Student: How does a binder grip a surface crowded with aspartates and glutamates, yet interrupted by aromatic and aliphatic side chains? Carboxylates need water or polar partners, while greasy groups tend to favor burial. That is the problem at this site on a DUF7716 domain-containing protein from Bacillota.

The target sequence is: MEKLMVLRDILNNIEQFEWSDDLFLPEDETWSLDTKGAVLPDDIDDMENDSDEIPKFAKEHNLKYVLGIDSVRGIISNISDQKASCTDNDLFEAFLYYYDNDAFLVIE

The starting binder, a nanobody, is: QLQLVESGGGLVQAGGSMRLSCAASRNIIRTTMGWHRQAPGKQRELVAKISVFSSGYADSVKGRFTISRDNTKNTVYLQMNSLKVEDTAVYYCAAILRGSNYRYWGQGTQVTVSS

Predicted complex (target, then binder):
Amino acid sequence: MEKLMVLRDILNNIEQFEWSDDLFLPEDETWSLDTKGAVLPDDIDDMENDSDEIPKFAKEHNLKYVLGIDSVRGIISNISDQKASCTDNDLFEAFLYYYDNDAFLVIE
Amino acid sequence: QLQLVESGGGLVQAGGSMRLSCAASRNIIRTTMGWHRQAPGKQRELVAKISVFSSGYADSVKGRFTISRDNTKNTVYLQMNSLKVEDTAVYYCAAILRGSNYRYWGQGTQVTVSS
Repeated sequence: MEKLMVLRDILNNIEQFEWSDDLFLPEDETWSLDTKGAVLPDDIDDMENDSDEIPKFAKEHNLKYVLGIDSVRGIISNISDQKASCTDNDLFEAFLYYYDNDAFLVIE
Repeated sequence: QLQLVESGGGLVQAGGSMRLSCAASRNIIRTTMGWHRQAPGKQRELVAKISVFSSGYADSVKGRFTISRDNTKNTVYLQMNSLKVEDTAVYYCAAILRGSNYRYWGQGTQVTVSS
């Protein structure tokens, strides 16, 4: 169940995850479509101490919390409403824009 | 340094309603907020979650509970209707900051549903 996945595949298969799942990506690197991350459940019992609220799998792979899956779904839905037949790069650009700006990317 | 304070819990008869509040010490407009609960002898479970875009619910409460947010008061609410004895638990408000591995928790508020 817990495994590293390529960000490209996560974005293209966003509906296979649970609403309560969270996206984790590597700390301290510039992300790309080939970046390996994880989609992990919100499992509080998997925490190692009171101040460390991150899943063990994420900690072991130096991943940080990025966004909830519900938010990523919203981002993808939004860009798909603006552009028919989104490419992998369209999804990635919309994802990064939202992460950096707390706002949807608008395509003219 | 985000502080969360829950209120509104107490005793209620089955079939009744109750509203929980979670006051945040800082702006929460860009923060994902959630309610969790822990019944005696059970693991803490996510009940409801609200982001900028949407809200989501555990199957056990869907249709009965509603999470909402008032950003002008930095407060998140959990409206609980048609309460069941099984809803008896300590309810915790939680927040997660983006790019952070740290969750902020309130101290919890007890909800007791009597038959």

Tutor: All structures and binding effects here are computed rather than measured. Each step makes one or more replacements in the best design so far, called the reference. Numbering runs sequentially along each chain, without an antibody scheme, and CDR1, CDR2 and CDR3 are the nanobody's variable loops.

Student: True or false: Arg98→Phe, in the binder's CDR3, would outperform the starting reference in binding the target.

Tutor: False, it is predicted to underperform. The arginine lies against target Leu67 and forms a salt bridge with target Asp102. Phenylalanine cannot pair with that carboxylate, which may matter, but the variant has no reliable modelled placement to inspect. The reference stays.

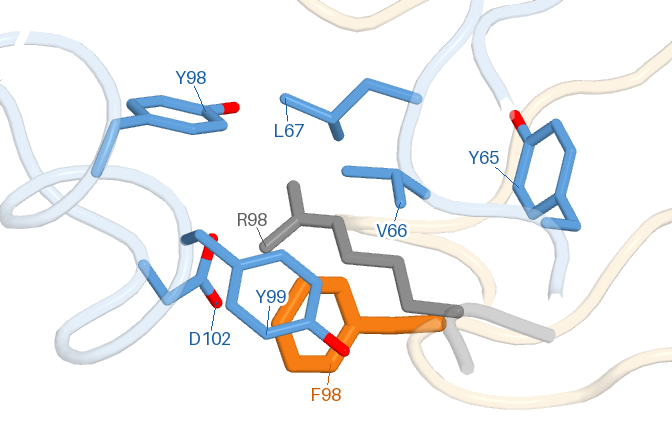
Arg98→Phe near target Leu67, Tyr99 and Asp102, with the old side chain gray, the new one orange and target residues blue. The close-ups each come from a single predicted structure, whose polar contacts are dashed; only those that persist from model to model count as bonds in the text.

Student: Is Gly56→Tyr, in CDR2, expected to keep, gain or lose binding?

Tutor: Likely to lose binding, so glycine stays. It only grazes target Trp19, and how the tyrosine variant sits is uncertain. A large ring may not fit, or the loop may need glycine's backbone freedom.

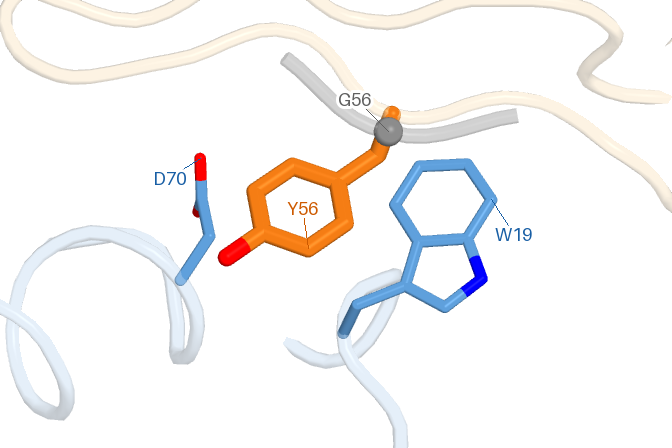
Gly56→Tyr beside target Trp19 and Asp70.

Student: Does Arg103→Tyr, in CDR3, weaken or strengthen binding?

Tutor: Neither; predicted binding is steady. Arginine makes salt bridges with target Asp22 and Asp42. Tyrosine instead hydrogen-bonds to Asp22, rests against target Asp52, Glu53 and Ile54, and makes a backbone bond with Asp52. These contacts may compensate for the lost charge pairs, but the reference keeps arginine.

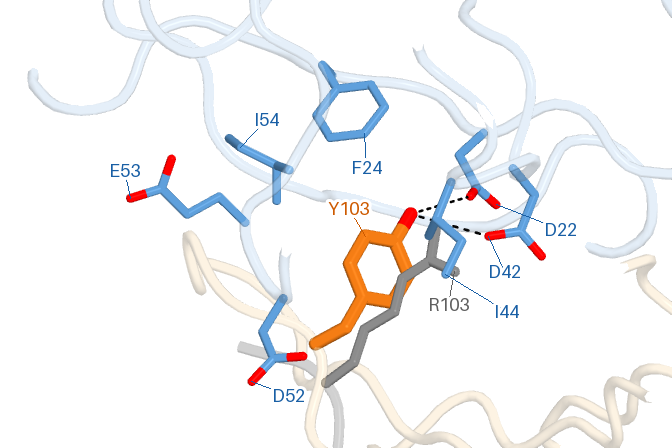
Arg103→Tyr among target Asp22, Asp42, Asp52, Glu53 and Ile54.

Student: Would Thr32→Met, in CDR1, hurt how this binder sticks?

Tutor: No, likely no real effect. Threonine brushes target Tyr65, and the longer methionine makes only glancing contact with Tyr65 and target Asp22. Binder Lys49 gains a hydrogen bond to the backbone of target Trp19, without evident benefit. Threonine stays.

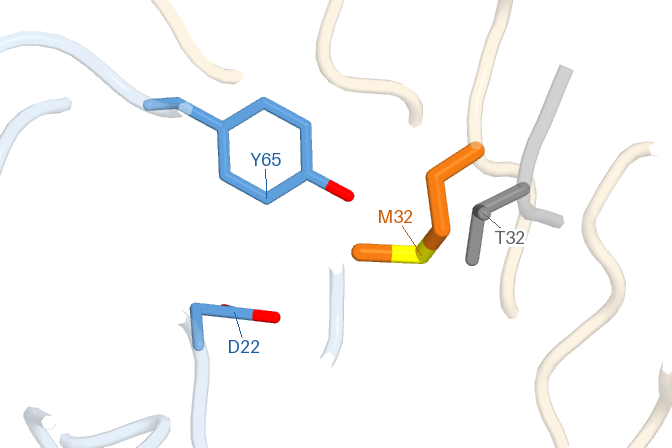
Thr32→Met near target Asp22 and Tyr65.

Student: Does Tyr57→Leu, in CDR2, strengthen or weaken the complex?

Tutor: It does neither in the prediction. Both side chains hardly reach target Trp19, so the ring seems to contribute little. New hydrogen bonds appear at binder Arg30, Ser54 and Ser100, but bring no net advantage, and the replacement is left behind.

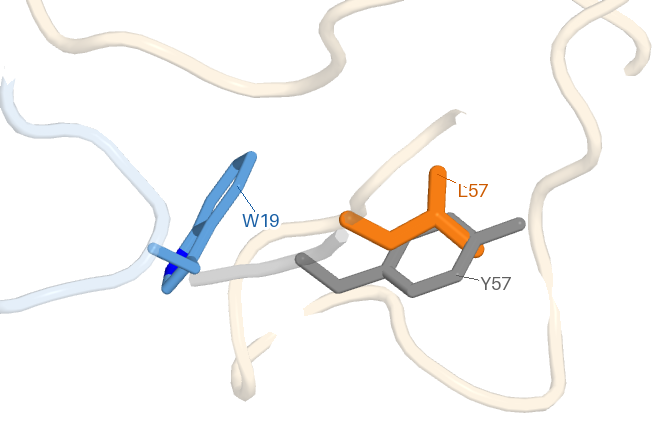
Tyr57→Leu beside target Trp19.

Student: True or false: Lys49→Val, in CDR2, would outperform the reference.

Tutor: False, it is expected to bind less well. Lysine lies against target Trp19 and forms salt bridges with target Asp22 and Asp70, so its hydrocarbon stem and charged tip both have partners. Valine has neither the reach nor the charge. That is a plausible cause, though the variant's placement is unresolved. Lysine stays.

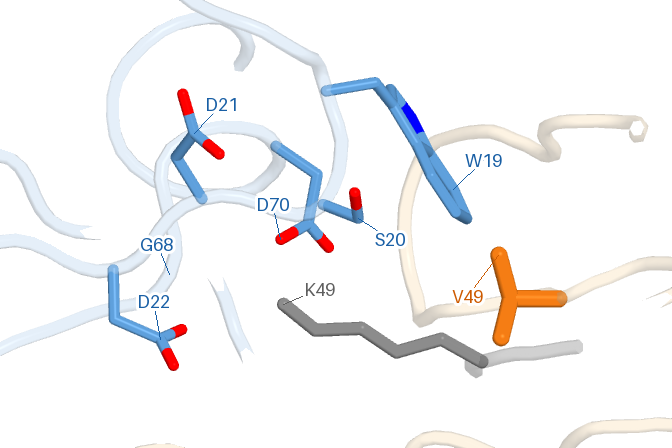
Lys49→Val among target Trp19, Asp22 and Asp70.

Student: Should Ser51→Ile in CDR2, together with Ser100→Lys in CDR3, keep, gain or lose binding?

Tutor: Likely to lose a great deal. Binder Ser51 lightly contacts target Asp70 and Ser71, while binder Ser100 skims target Tyr65. Larger side chains might crowd these spots, but there is no dependable structure to show it, and neither replacement can be blamed alone. Both are dropped.

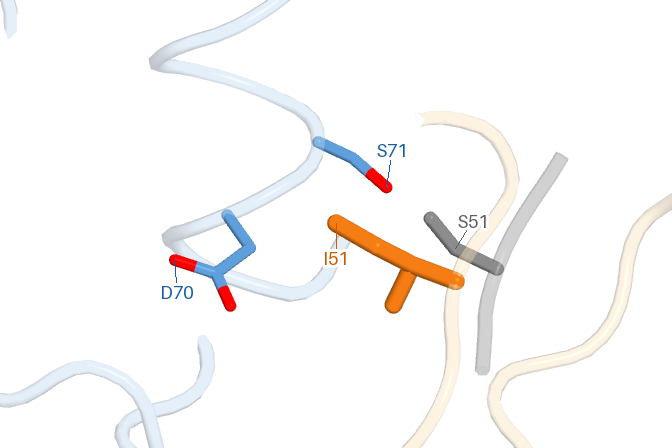
Ser51→Ile near target Asp70 and Ser71.

Student: Does Arg98→Ile, in CDR3, weaken or strengthen binding?

Tutor: It strengthens predicted binding and becomes the reference. Isoleucine gives up the salt bridge with target Asp102, keeps contact with target Leu67 and adds packing against target Tyr99. Binder Arg30 also gains a hydrogen bond to the Tyr99 backbone. The charge at binder position 98 is therefore dispensable. Since phenylalanine fares poorly there, fit probably matters as well as hydrophobicity.

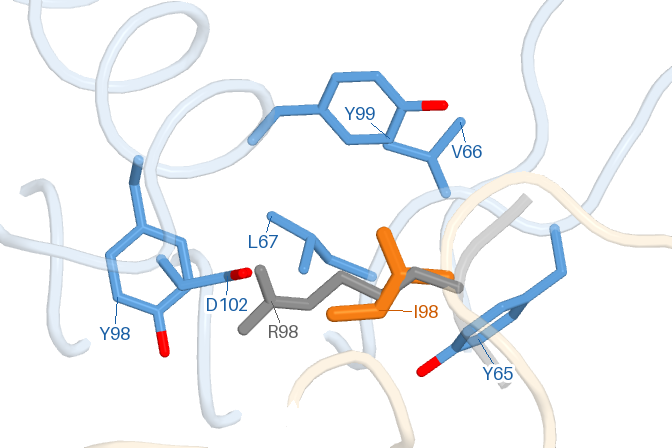
Arg98→Ile beside target Leu67, Tyr99 and Asp102.

Student: Would Val52→Asn with Ser54→Val, both in CDR2, hurt how the binder sticks?

Tutor: No, the pair is predicted to help, and both enter the reference. Asn52 preserves valine's contact with target Asp102 and adds a hydrogen bond to its backbone. Val54 trades serine's hydrogen bond to target Ser71 for packing against Ser71 and target Asp70. Binder Lys49 and Gly56 gain hydrogen bonds too. The loop may now match its polar and nonpolar neighbors better, but this step cannot divide the credit.

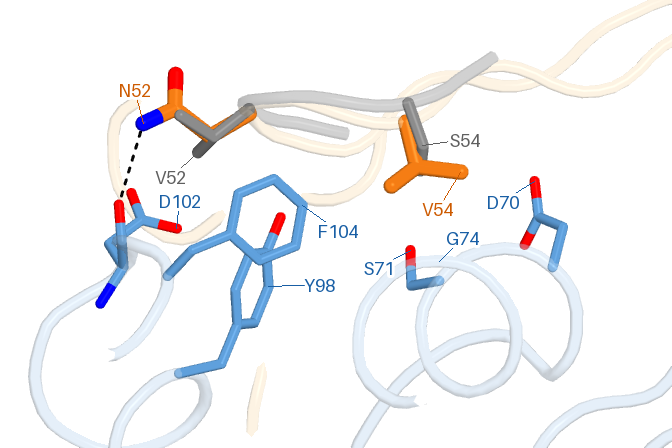
Val52→Asn and Ser54→Val near target Asp70, Ser71 and Asp102.

Student: Does Val54→Asn strengthen or weaken that complex?

Tutor: Neither, by the computation. Asparagine still rests against target Asp70 but loses the packing on target Ser71. Binder Ser51 and Asn52 each lose a hydrogen bond, while binder Arg30 regains contact with target Asp102. Position 54 apparently does not require a hydrophobic side chain, though the reference keeps valine.

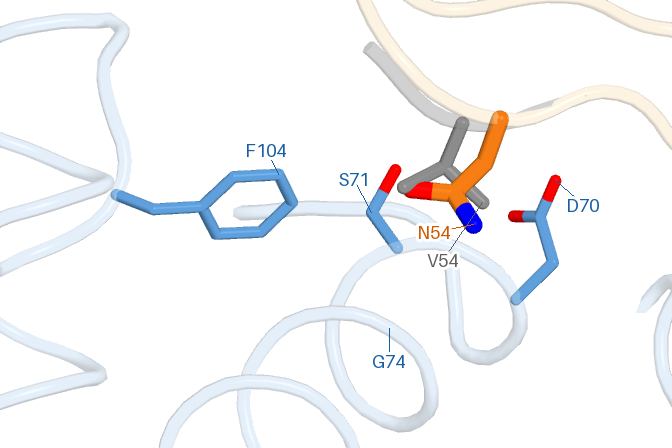
Val54→Asn among target Asp70, Ser71, Gly74 and Phe104.

Student: True or false: Phe53→Tyr, in CDR2, would outperform the reference.

Tutor: True, it is predicted to bind better, and it is carried forward. Either ring nestles against target Tyr98, Asp102, Ala103 and Phe104, and either residue uses its backbone to hydrogen-bond to target Tyr98. The added hydroxyl has no identified partner, so the contacts do not explain the gain.

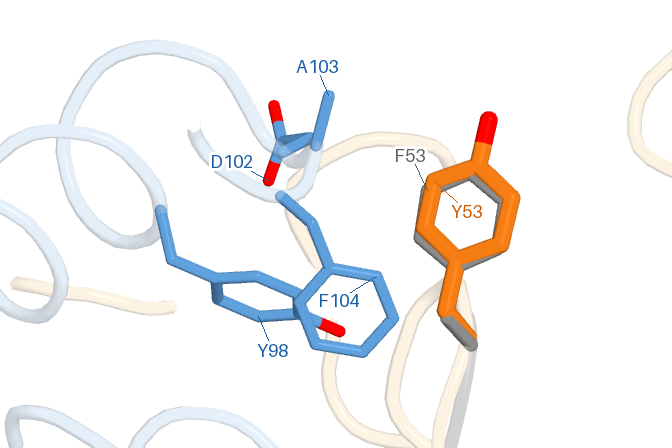
Phe53→Tyr against target Tyr98, Asp102, Ala103 and Phe104.

Student: Is Ile98→Val, in CDR3, expected to keep, gain or lose binding?

Tutor: Likely to lose binding. Valine still touches target Leu67 and Tyr99, but with one carbon fewer it may fill the space less well. Among other shifts, binder Arg30 loses its salt bridge with target Asp102, and binder Thr32 loses its packing on target Tyr65. Isoleucine stays.

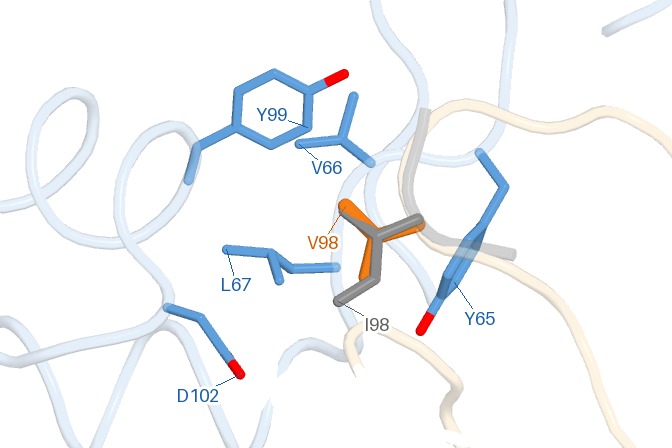
Ile98→Val beside target Leu67 and Tyr99.

Student: Does Gly99→Asp, in CDR3, weaken or strengthen binding?

Tutor: It weakens predicted binding sharply. Glycine makes a backbone-to-backbone hydrogen bond with Tyr65, in a target strand. Aspartate loses that bond, although it gains a salt bridge with target Lys64 and a hydrogen bond to target Tyr99. Binder Arg30, Thr32 and Tyr53 also lose interactions. Glycine probably allows a close backbone approach that is worth more than the new side-chain contacts, and it is retained.

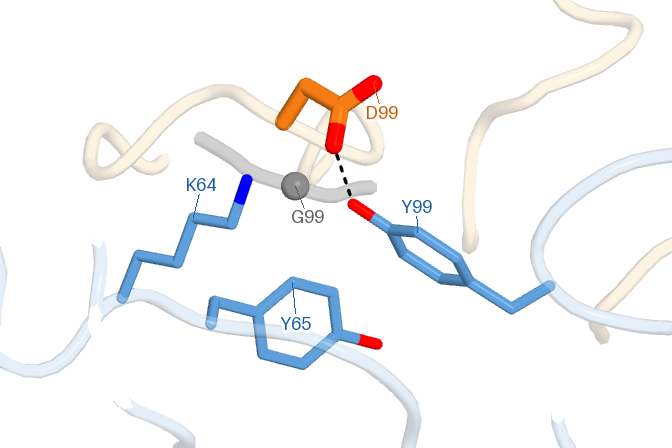
Gly99→Asp near target Lys64, Tyr65 and Tyr99.

Student: Would Ile98→Leu together with Gly99→Leu hurt how the binder sticks?

Tutor: Yes, it is predicted to hurt badly, and neither is kept. Leu98 contacts target Tyr99 but lets go of target Leu67. Leu99 loses the backbone bond to target Tyr65 and finds no stable contact in return. The effects cannot be separated, although losing the same bond with both aspartate and leucine suggests that position 99 has little room for a side chain.

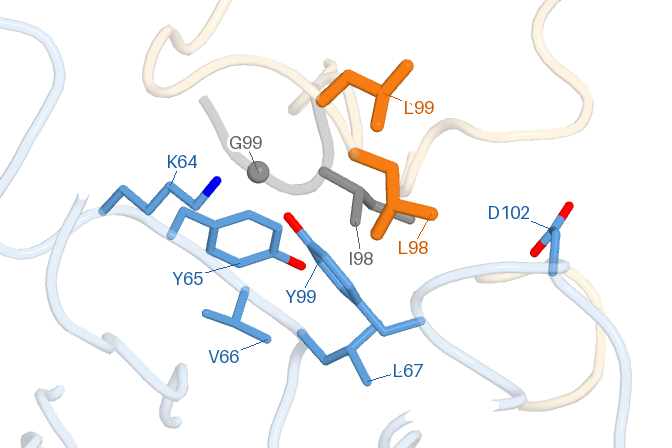
Ile98→Leu and Gly99→Leu near target Tyr65, Leu67 and Tyr99.

Student: Does Ile29→Asp, in CDR1, strengthen or weaken the complex?

Tutor: It strengthens the modelled complex and joins the reference. Isoleucine leans on target Asp102, whereas aspartate scarcely meets it. Binder Arg30 exchanges its salt bridge with Asp102 for a hydrogen bond from its own backbone. The backbone of binder Asn52 now bonds to target Tyr98, and binder Val54 reaches target Gly74. An acid near another acid offers no obvious attraction, so the benefit may come indirectly, from how the loops settle.

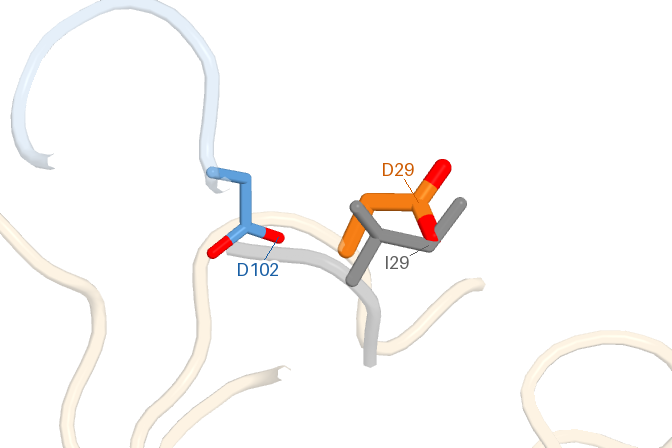
Ile29→Asp beside target Asp102.

Student: True or false: Ser55→Tyr, in CDR2, would outperform the reference.

Tutor: False, its predicted binding is far worse. Both residues only graze target Asp70, so the ring adds little direct contact. Meanwhile binder Arg30 loses hydrogen bonds with target Asp100 and Asp102, and binder Thr32 loses its packing on target Tyr65. The bulk may disturb the wider fit, despite new contacts at binder Asn52 and Val54. Serine stays.

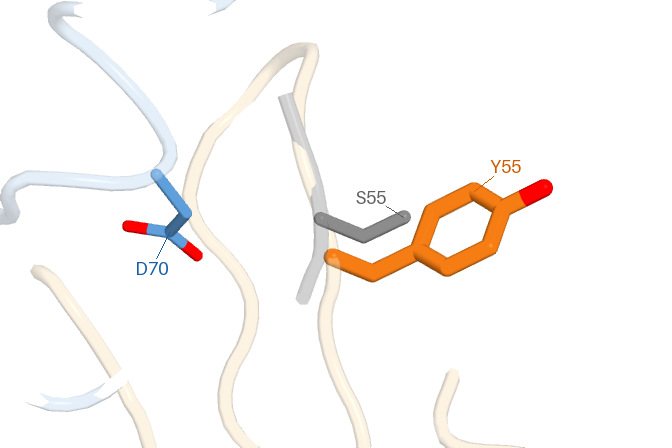
Ser55→Tyr beside target Asp70.

Student: Should Ser55→Val with Tyr57→Met, both in CDR2, keep, gain or lose binding?

Tutor: Likely to lose binding, so the reference stands. Before and after, position 55 hardly meets target Asp70, and position 57 hardly meets target Trp19. The losses lie elsewhere, including packing by binder Thr32 and Arg44 and a hydrogen bond from binder Lys49 to the backbone of target Ser20. A preference for serine at 55 would fit, but methionine could also contribute.

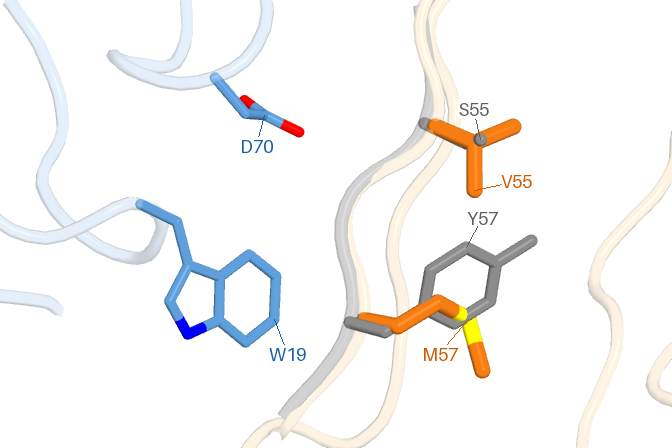
Ser55→Val and Tyr57→Met near target Asp70 and Trp19.

Student: Does Ile98→Tyr, in CDR3, weaken or strengthen binding?

Tutor: It strengthens computed binding and is carried forward. The tyrosine keeps contact with target Leu67 and Tyr99, and also touches and hydrogen-bonds to target Asp102. Binder Asn101 gains a bond to target Glu27, while a few other contacts lapse. A ring with a polar tip seems suited to a hydrophobic patch bordered by a carboxylate. Phenylalanine lacks that tip, but its poor result comes from the starting design, so the comparison does not isolate the hydroxyl.

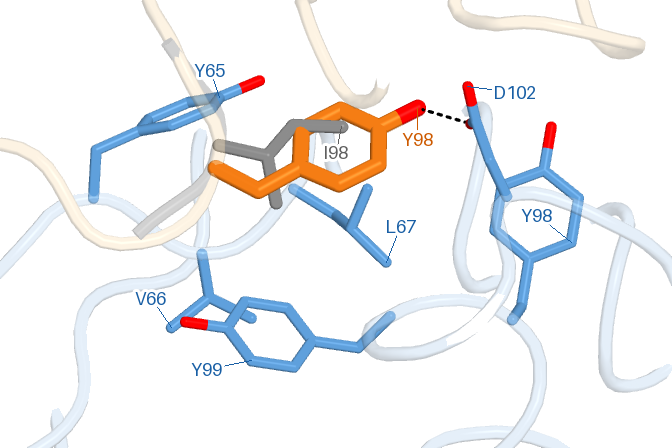
Ile98→Tyr among target Leu67, Tyr99 and Asp102.

Student: Would Tyr102→Asn, in CDR3, hurt how the binder sticks?

Tutor: No, likely no real effect. Tyrosine rests on target Asp52, while asparagine only brushes target Ser51, Asp52 and Ile54. Packing against this target loop seems to add little from that position. The reference keeps tyrosine.

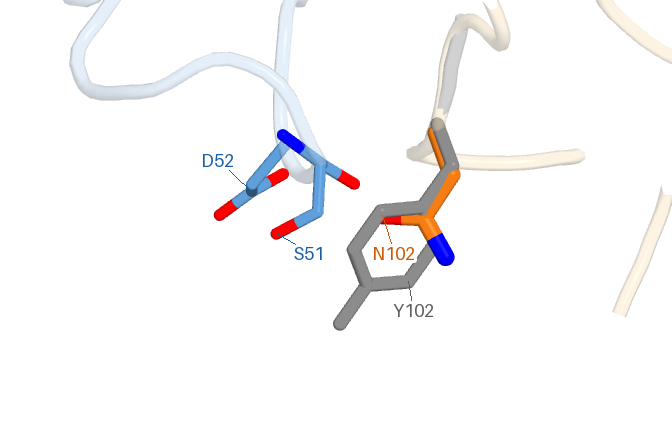
Tyr102→Asn near target Ser51 and Asp52.

Student: Which design is best overall?

Tutor: The one carrying Ile29→Asp, Val52→Asn, Phe53→Tyr, Ser54→Val and Arg98→Tyr. It is predicted to bind far better than the start, and its interface is modelled with confidence.

Its sequence is: QLQLVESGGGLVQAGGSMRLSCAASRNIDRTTMGWHRQAPGKQRELVAKISNYVSGYADSVKGRFTISRDNTKNTVYLQMNSLKVEDTAVYYCAAILYGSNYRYWGQGTQVTVSS

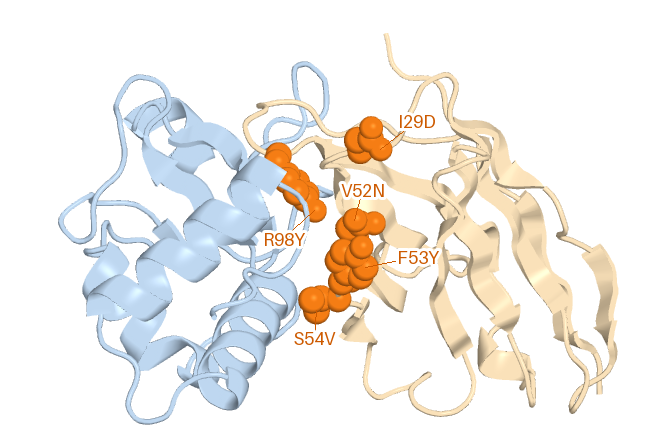
The whole final complex, with the target pale blue, the binder pale orange and the side chains that differ from the start as orange spheres.

Student: What does this target want from a binder?

Tutor: The predictions favor covering its hydrophobic patches while giving nearby carboxylates and backbone groups polar partners. At binder position 98, tyrosine does best, spanning target Leu67, Tyr99 and Asp102, and isoleucine also improves on arginine. At 53, tyrosine is favored against target Tyr98 and Phe104. Binder Asn52 and Val54 help as a pair, though 54 also accepts asparagine, and Asp29 seems to help indirectly.

Positive charge appears useful in particular places. Binder Lys49 is worth keeping between target Asp22 and Asp70, whereas binder Arg103 can give way to tyrosine with little predicted change. Binder Gly99 pairs its backbone with target Tyr65. The nanobody's framework adds contacts through His36, Leu46 and Trp105, whose importance is untested.

The predictions argue against valine at binder position 49, phenylalanine or valine at 98, the pairing of Ile51 with Lys100, and larger side chains in place of Ser55, Gly56 or Gly99. Those small residues probably let the loops lie close to the target, so sparse side-chain contact should not be taken for free space.